The target is glycine cleavage system H protein.

Target sequence: MSDIPGDLKFLKSHEWVRIEDNNRAIVGISDHAQNLLGDLVYVELPNIGDHLDAGTTAAVIESVKAASDIYSPVTGKVIEVNTTLSDKPETINEDPYGEGWIMVIEMQAPEEISDLLSPDDYTKVLESDEH

Starting nanobody, with each chain numbered sequentially: QVQLQESGGGLVQPGGSLRLSCAASGSVSNIIYMGWYRQDPGKGRELVALIVINGKTYYAGSVKGRFTISRDNAKNTVYLEMSSLKPEDTAVYYCNARVKIARGIFEDFWGQGTQVTVSS

The two are predicted to dock like this:
């Protein structure tokens, strides 16, 4: 899948981030990531109010093929979680950039955004077969 | 700790049916899914069927339409109804439970296995 949304930032581990007003960062996994994992069976969401440091595990997803940690792209507090994923984890497979969002973080260090991959840089990651 | 006890294996003719049972005991409230794997001699275990705590089921392509996994939550017991059995279904069948032991930390528990033999 070569369809990389231009308004997102990325981690090498295939998380995407949409930066919004009021220091809100919406986080999910890329279409490439959900394809690698296959059918999702379980999502362990963070708790609202949790503090996350950039690069640490925020959520865990399980598929029929593998388990994967979901890393926080930014330092901040979890203010929303997608509770639909508790009942319908396959929403991530069906709409990874839309309804498949996982969490919203209120950023405490917005300067960290400069450390994230642009869509062009993420495309280079996909071309090198790295995750 | 979770302990798993399988039953229901045996010898059956091609086209026949068997029902496997797996009763879970111990720290069962932390199970996130249970399933069945099978293993031919000299090969690794392959997934047969899986049932998530929310009731969603998944099947290997080779058994889809012939096998049905189900769960009795009151008894913490998972069943595998096997029908239209073929010689290639011959294997040791293992019950598996995936358990959340701490935040972000999971562990697999396995039964001792039950032999299913499909032979005329």
């Amino acid at each position: 899948m070569s369809d990389i949304p231009g308004d997102l930032k990325f981690l090498k581990s295939h998380e995407w981030v949409r930066i919004e007003d009021n220091n809100r960062a919406i986080v999910g996994i890329s279409d490439h990531a959900q394809n690698l994992l296959g059918d999702l069976v379980y999502v362990e969401l963070p708790n609202i109010g949790d503090h996350l440091d950039a690069g640490t595990t925020a959520a865990v997803i399980e598929s029929v093929k593998a388990a994967s940690d979901i890393y926080s792209p930014v330092t901040g507090k979890v203010i929303e979680v997608n509770t639909t994923l508790s009942d319908k984890p396959e929403t991530i497979n069906e709409d990874p950039y839309g309804e498949g969002w996982i969490m919203v973080i209120e950023m405490q260090a917005p300067e960290e955004i400069s450390d994230l991959l642009s869509p062009d840089d993420y495309t280079k990651v996909l071309e090198s077969d790295e995750h | 700790q979770v302990q798993l006890q399988e039953s229901g294996g045996g010898l059956v003719q091609p086209g026949g049916s068997l029902r496997l049972s797996c009763a879970a005991s111990g720290s069962v409230s932390n199970i996130i899914y249970m399933g069945w794997y099978r293993q031919d001699p000299g090969k690794g275990r392959e997934l047969v069927a899986l049932i998530v705590i929310n009731g969603k089921t998944y099947y290997a392509g080779s058994v889809k339409g012939r096998f049905t996994i189900s769960r009795d939550n009151a008894k913490n017991t998972v069943y595998l109804e096997m029908s239209s059995l073929k010689p290639e279904d011959t294997a040791v069948y293992y019950c598996n439970a995936r358990v959340k032991i701490a935040r972000g930390i999971f562990e697999d528990f396995w039964g001792q296995g039950t032999q299913v033999t499909v032979s005329s």

All structures and binding outcomes here are predictions, with no experimental measurements behind them.

## Histidine at 58

Change Y to H at position 58, in CDR2, and the nanobody is predicted to bind about as well as the starting design. Both rings rest against target D39, V41 and V64, but histidine lacks tyrosine's hydrogen bond to the target's L40 backbone. The packing seems to matter more than that bond. Y58 stays.

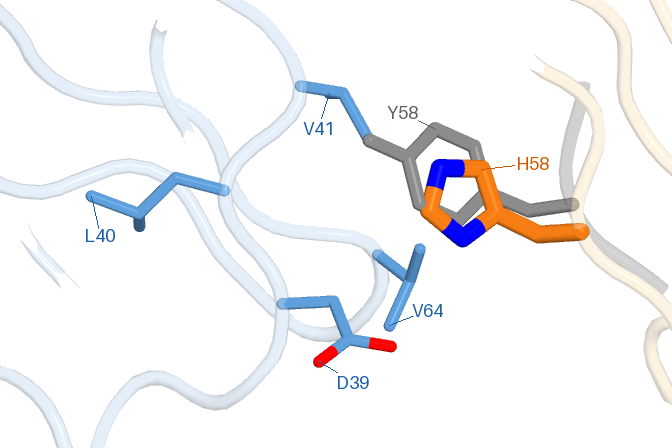
Y to H at position 58 near target D39, L40, V41 and V64, with the old side chain gray, the new one orange and target residues blue. These views use one predicted model apiece and draw its polar contacts as dashes; some don't hold up in repeat predictions, and the text doesn't count them.

## Tyrosine at 98

With R to Y at position 98, in CDR3, the mutant's predicted binding falls short of the best design so far. Arginine forms a salt bridge with target E62, which neutral tyrosine cannot replace. The mutant has no reliable docked structure, so blaming the lost charge is an inference. R98 stays.

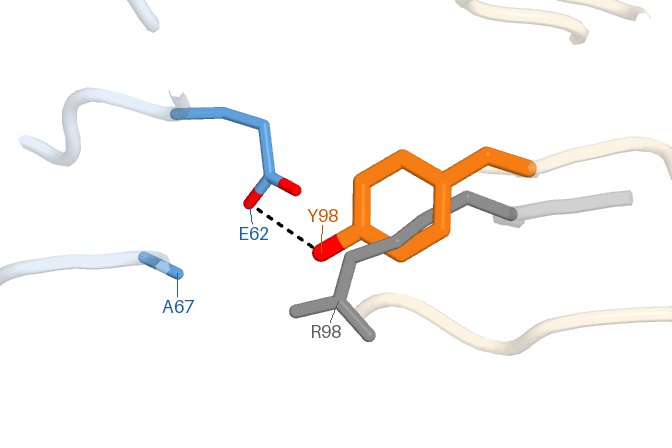
R to Y at position 98, near target E62 and A67.

## Alanine at 103

For R to A at position 103, in CDR3, the predicted binding outlook is negative. Arginine pairs with target D50, and alanine has neither the reach nor the charge to do so. That may explain the drop, though the mutant's placement is uncertain. R103 is kept.

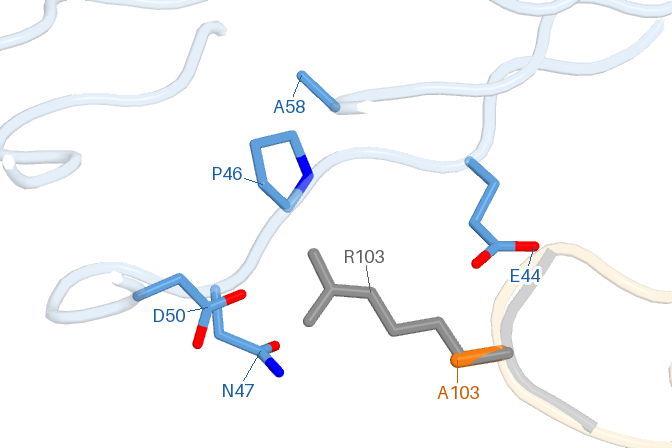
R to A at position 103, near target E44, P46, N47, D50 and A58.

## Methionine at 32

Change I to M at position 32, in CDR1, and predicted binding ends up weaker. Isoleucine lies against target Y42, while methionine's contacts cannot be assigned with confidence. A compact, branched side chain may suit that ring better than a long, flexible one. I32 stays.

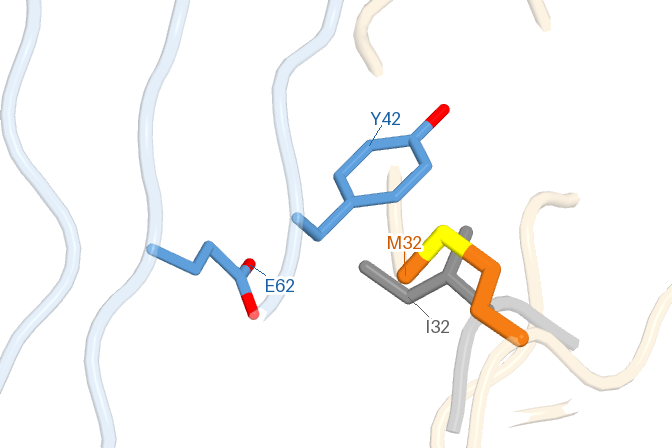
I to M at position 32, near target Y42 and E62.

## Glycine at 98

The mutant with R to G at position 98 is predicted to underperform the best design so far. It settles into no dependable arrangement, and glycine has no side chain to pair with target E62. Since bulky tyrosine also loses here, charge is a likelier explanation than size. R98 remains.

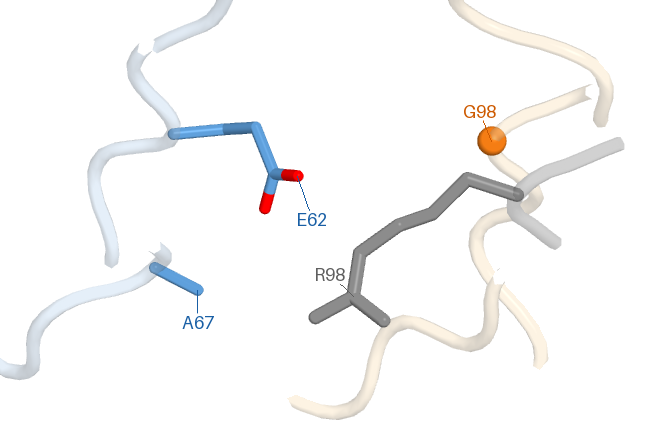
R to G at position 98, near target E62 and A67.

## Proline at 52

For V to P at position 52, in CDR2, the computed binding outlook is strongly positive. Proline touches target V41 as valine does, but the surrounding contacts shift. Binder L50 now also meets V41, and binder N54 leans on target D87 while its hydrogen bond moves from that residue's backbone to the backbone of S86. Binder K56 loses its salt bridge to target E90, and binder Y58 its hydrogen bond to target L40.

Proline restricts the backbone, so it may hold CDR2 in a shape whose fit outweighs those losses. This mutant becomes the best design so far.

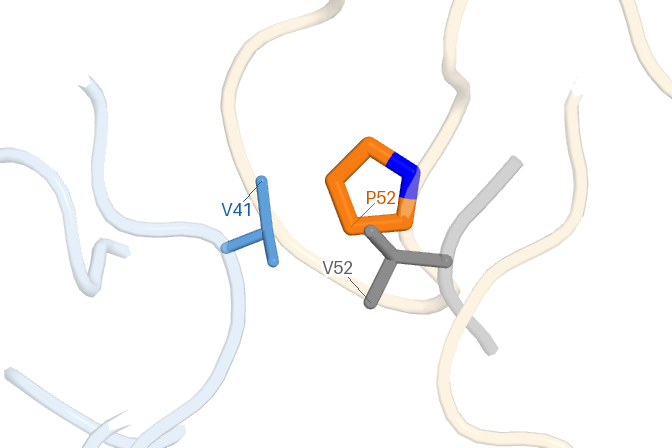
V to P at position 52, beside target V41.

## Asparagine at 58

Change Y to N at position 58 and the nanobody is expected to bind more weakly. In the best design so far, tyrosine covers target D39 and V64, whereas the smaller asparagine reaches only V64. Together with the histidine result, this suggests that the patch favors a broad ring. Y58 is kept.

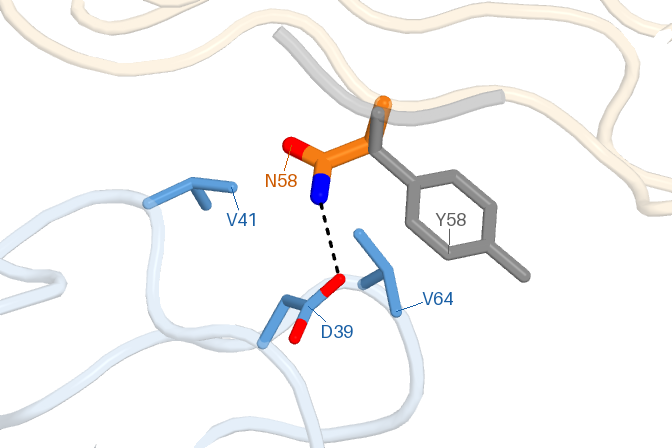
Y to N at position 58, near target D39, V41 and V64.

## Lysine at 55

With G to K at position 55, in CDR2, modelled binding falls far below the best design so far. Glycine's backbone hydrogen-bonds to the backbone of target D87, while lysine makes no lasting contact. Binder N54 also lets go of target S86 and D87, and the binder's K56 backbone loses its bond to target E90.

New contacts from binder Y58 to target L40 and V41, and from binder R98 to target E62, do not compensate. The loop probably needs a backbone shape that glycine adopts easily. G55 stays.

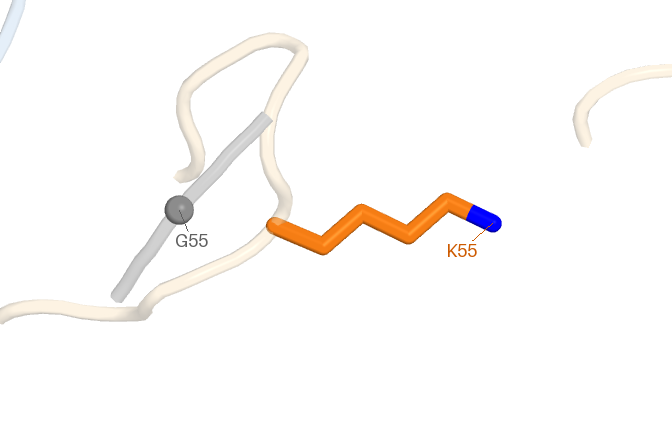
G to K at position 55, with the old binder laid onto the new pose and no target residue close enough to draw.

## Glycine at 103

For R to G at position 103, the predicted binding outlook is strongly negative. In the best design so far, this arginine forms a salt bridge with target E44 instead of D50. The mutant cannot be placed reliably, but glycine, like alanine, removes a positive charge facing an acidic surface, and it may also loosen the loop. R103 remains.

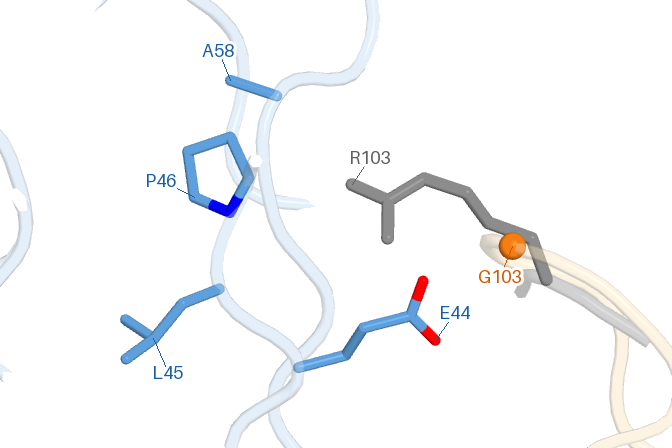
R to G at position 103, near target E44, L45, P46 and A58.

## Proline at 53

Change I to P at position 53, in CDR2, and computed binding ends up far weaker. Neither residue touches the target consistently, so the effect looks indirect. Binder L50 leaves target V41, and binder N54 gives up its bond to target S86 and its packing against D87. N54 instead bonds to the D87 backbone, and binder Y58 regains target L40 and V41.

These contacts resemble those of the starting design, suggesting that a second proline undoes the shape favored by the first. I53 stays.

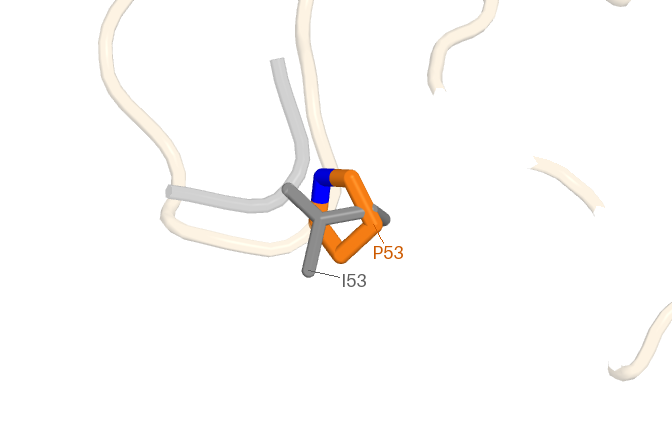
I to P at position 53, with no target residue close enough to draw.

## Alanine at 55 and isoleucine at 58

The mutant combining G to A at position 55 with Y to I at position 58 trails the best design so far by a wide margin in predicted binding. It replaces both the glycine bonded to target D87 and the ring covering target D39 and V64. No trustworthy complex emerges, and neither change is tested alone, so the blame cannot be divided. Neither is kept.

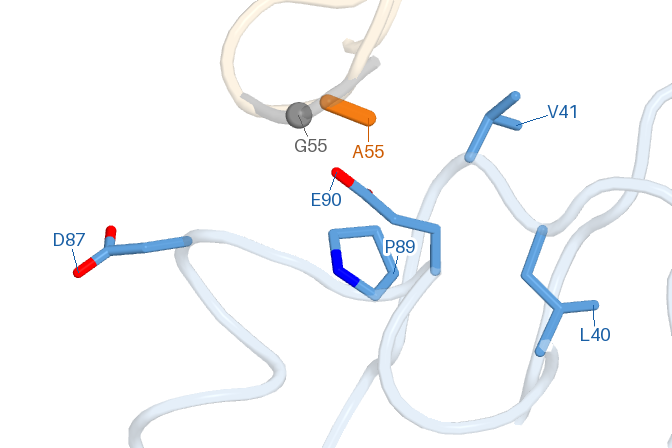
G to A at position 55, near target L40, V41, D87, P89 and E90.

## Arginine at 52

For P to R at position 52, the modelled binding outlook is strongly negative. Proline sits against the nonpolar target V41, while arginine's placement is unresolved. A long, charged side chain probably fits poorly here, and it also gives up proline's backbone restraint. P52 stays.

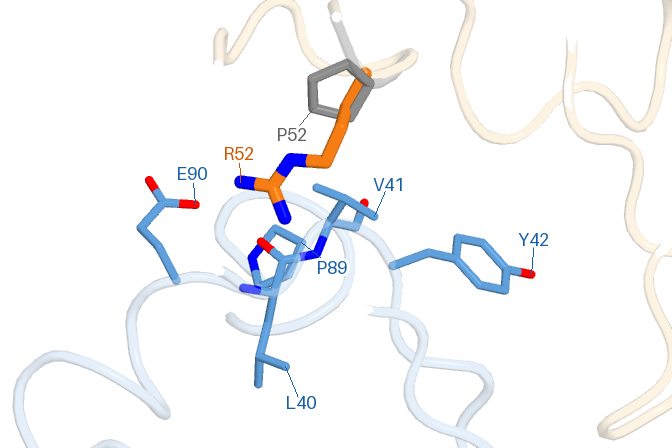
P to R at position 52, with the mutant laid onto the earlier design's pose near target L40, V41, Y42, P89 and E90.

## Tyrosine at 104

Change G to Y at position 104, in CDR3, and the nanobody is predicted to bind more strongly. The backbone hydrogen bond to target E44 survives, and tyrosine now spreads over target E44, T57, A58, A59 and V60 and hydrogen-bonds to the A58 backbone. Binder F106 also gains contact with E44, while the binder's K56 backbone loses its bond to target E90.

The ring appears to fill a surface that glycine leaves uncovered. This mutant becomes the best design so far.

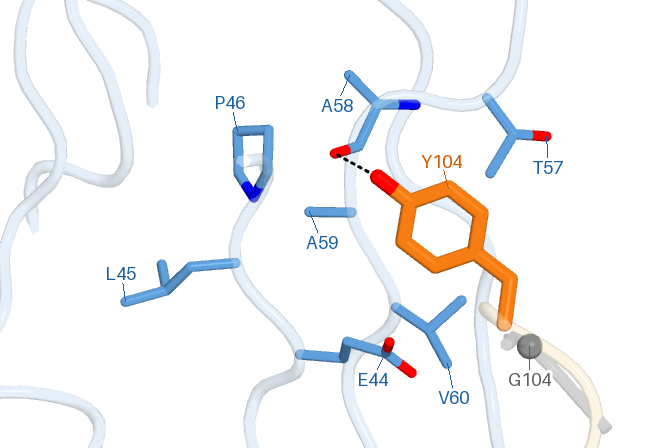
G to Y at position 104, near target E44, T57, A58, A59 and V60.

## Asparagine at 104

With Y to N at position 104, the mutant's predicted binding falls far behind the best design so far. Asparagine touches only target V60 and lacks the hydrogen bonds to target E44 and A58, and binder F106 loses contact with E44. A small polar side chain seems unable to replace the ring, and it does not even keep the backbone bond that glycine makes. Y104 stays.

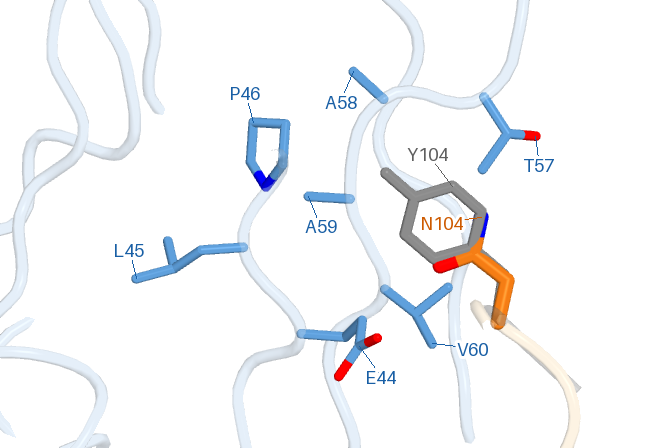
Y to N at position 104, near target E44, T57, A58, A59 and V60.

## Phenylalanine at 33 and tyrosine at 106

For Y to F at position 33 in CDR1, together with F to Y at position 106 in CDR3, the predicted binding outlook is positive. In the best design so far, binder Y33 touches target V41 but no longer hydrogen-bonds to target E62, and phenylalanine keeps the V41 contact. At 106, tyrosine stays against target Y42, E44 and V60, loses contact with E62 and adds a hydrogen bond to E44.

That bond may help, but no mutant separates the two changes. Both are carried forward.

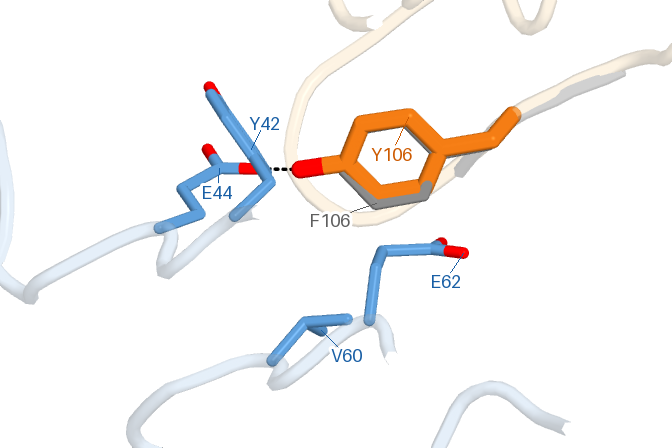
F to Y at position 106, near target Y42, E44, V60 and E62.

## What the target favors

The best design overall carries V to P at position 52, G to Y at position 104, Y to F at position 33 and F to Y at position 106. Its interface is modelled with confidence, and it is predicted to bind far better than the starting design.

Final sequence: QVQLQESGGGLVQPGGSLRLSCAASGSVSNIIFMGWYRQDPGKGRELVALIPINGKTYYAGSVKGRFTISRDNAKNTVYLEMSSLKPEDTAVYYCNARVKIARYIYEDFWGQGTQVTVSS

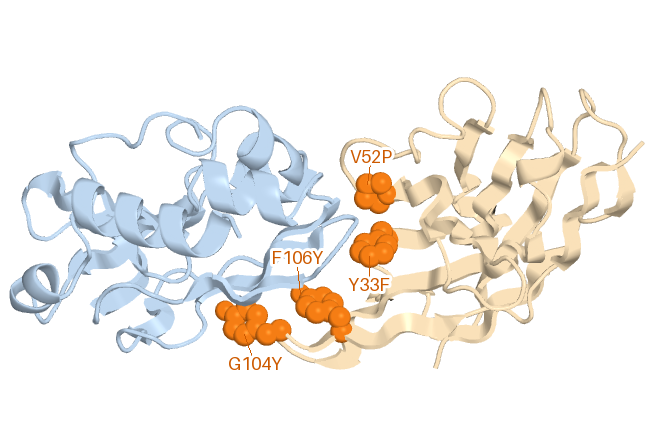
The whole final complex, with the target pale blue, the binder pale orange and side chains that differ from the start as orange spheres.

The predictions favor a binder that meets this target's acidic residues with positive charge and covers its nonpolar patches with rings. In CDR3, that means R98 facing target E62, R103 facing target D50 or E44, and tyrosine at 104 lying across target E44 and T57 to V60. Binder F33 and Y106 are favored as a pair, and binder I32 is preferred to methionine against target Y42.

In CDR2, the predictions favor proline at 52 beside target V41, glycine at 55 against the target's D87 backbone, and a ring at 58 over target D39 and V64. They argue against removing either arginine, placing asparagine at 58 or 104, putting long charged side chains at 52 or 55, or adding a second proline at 53.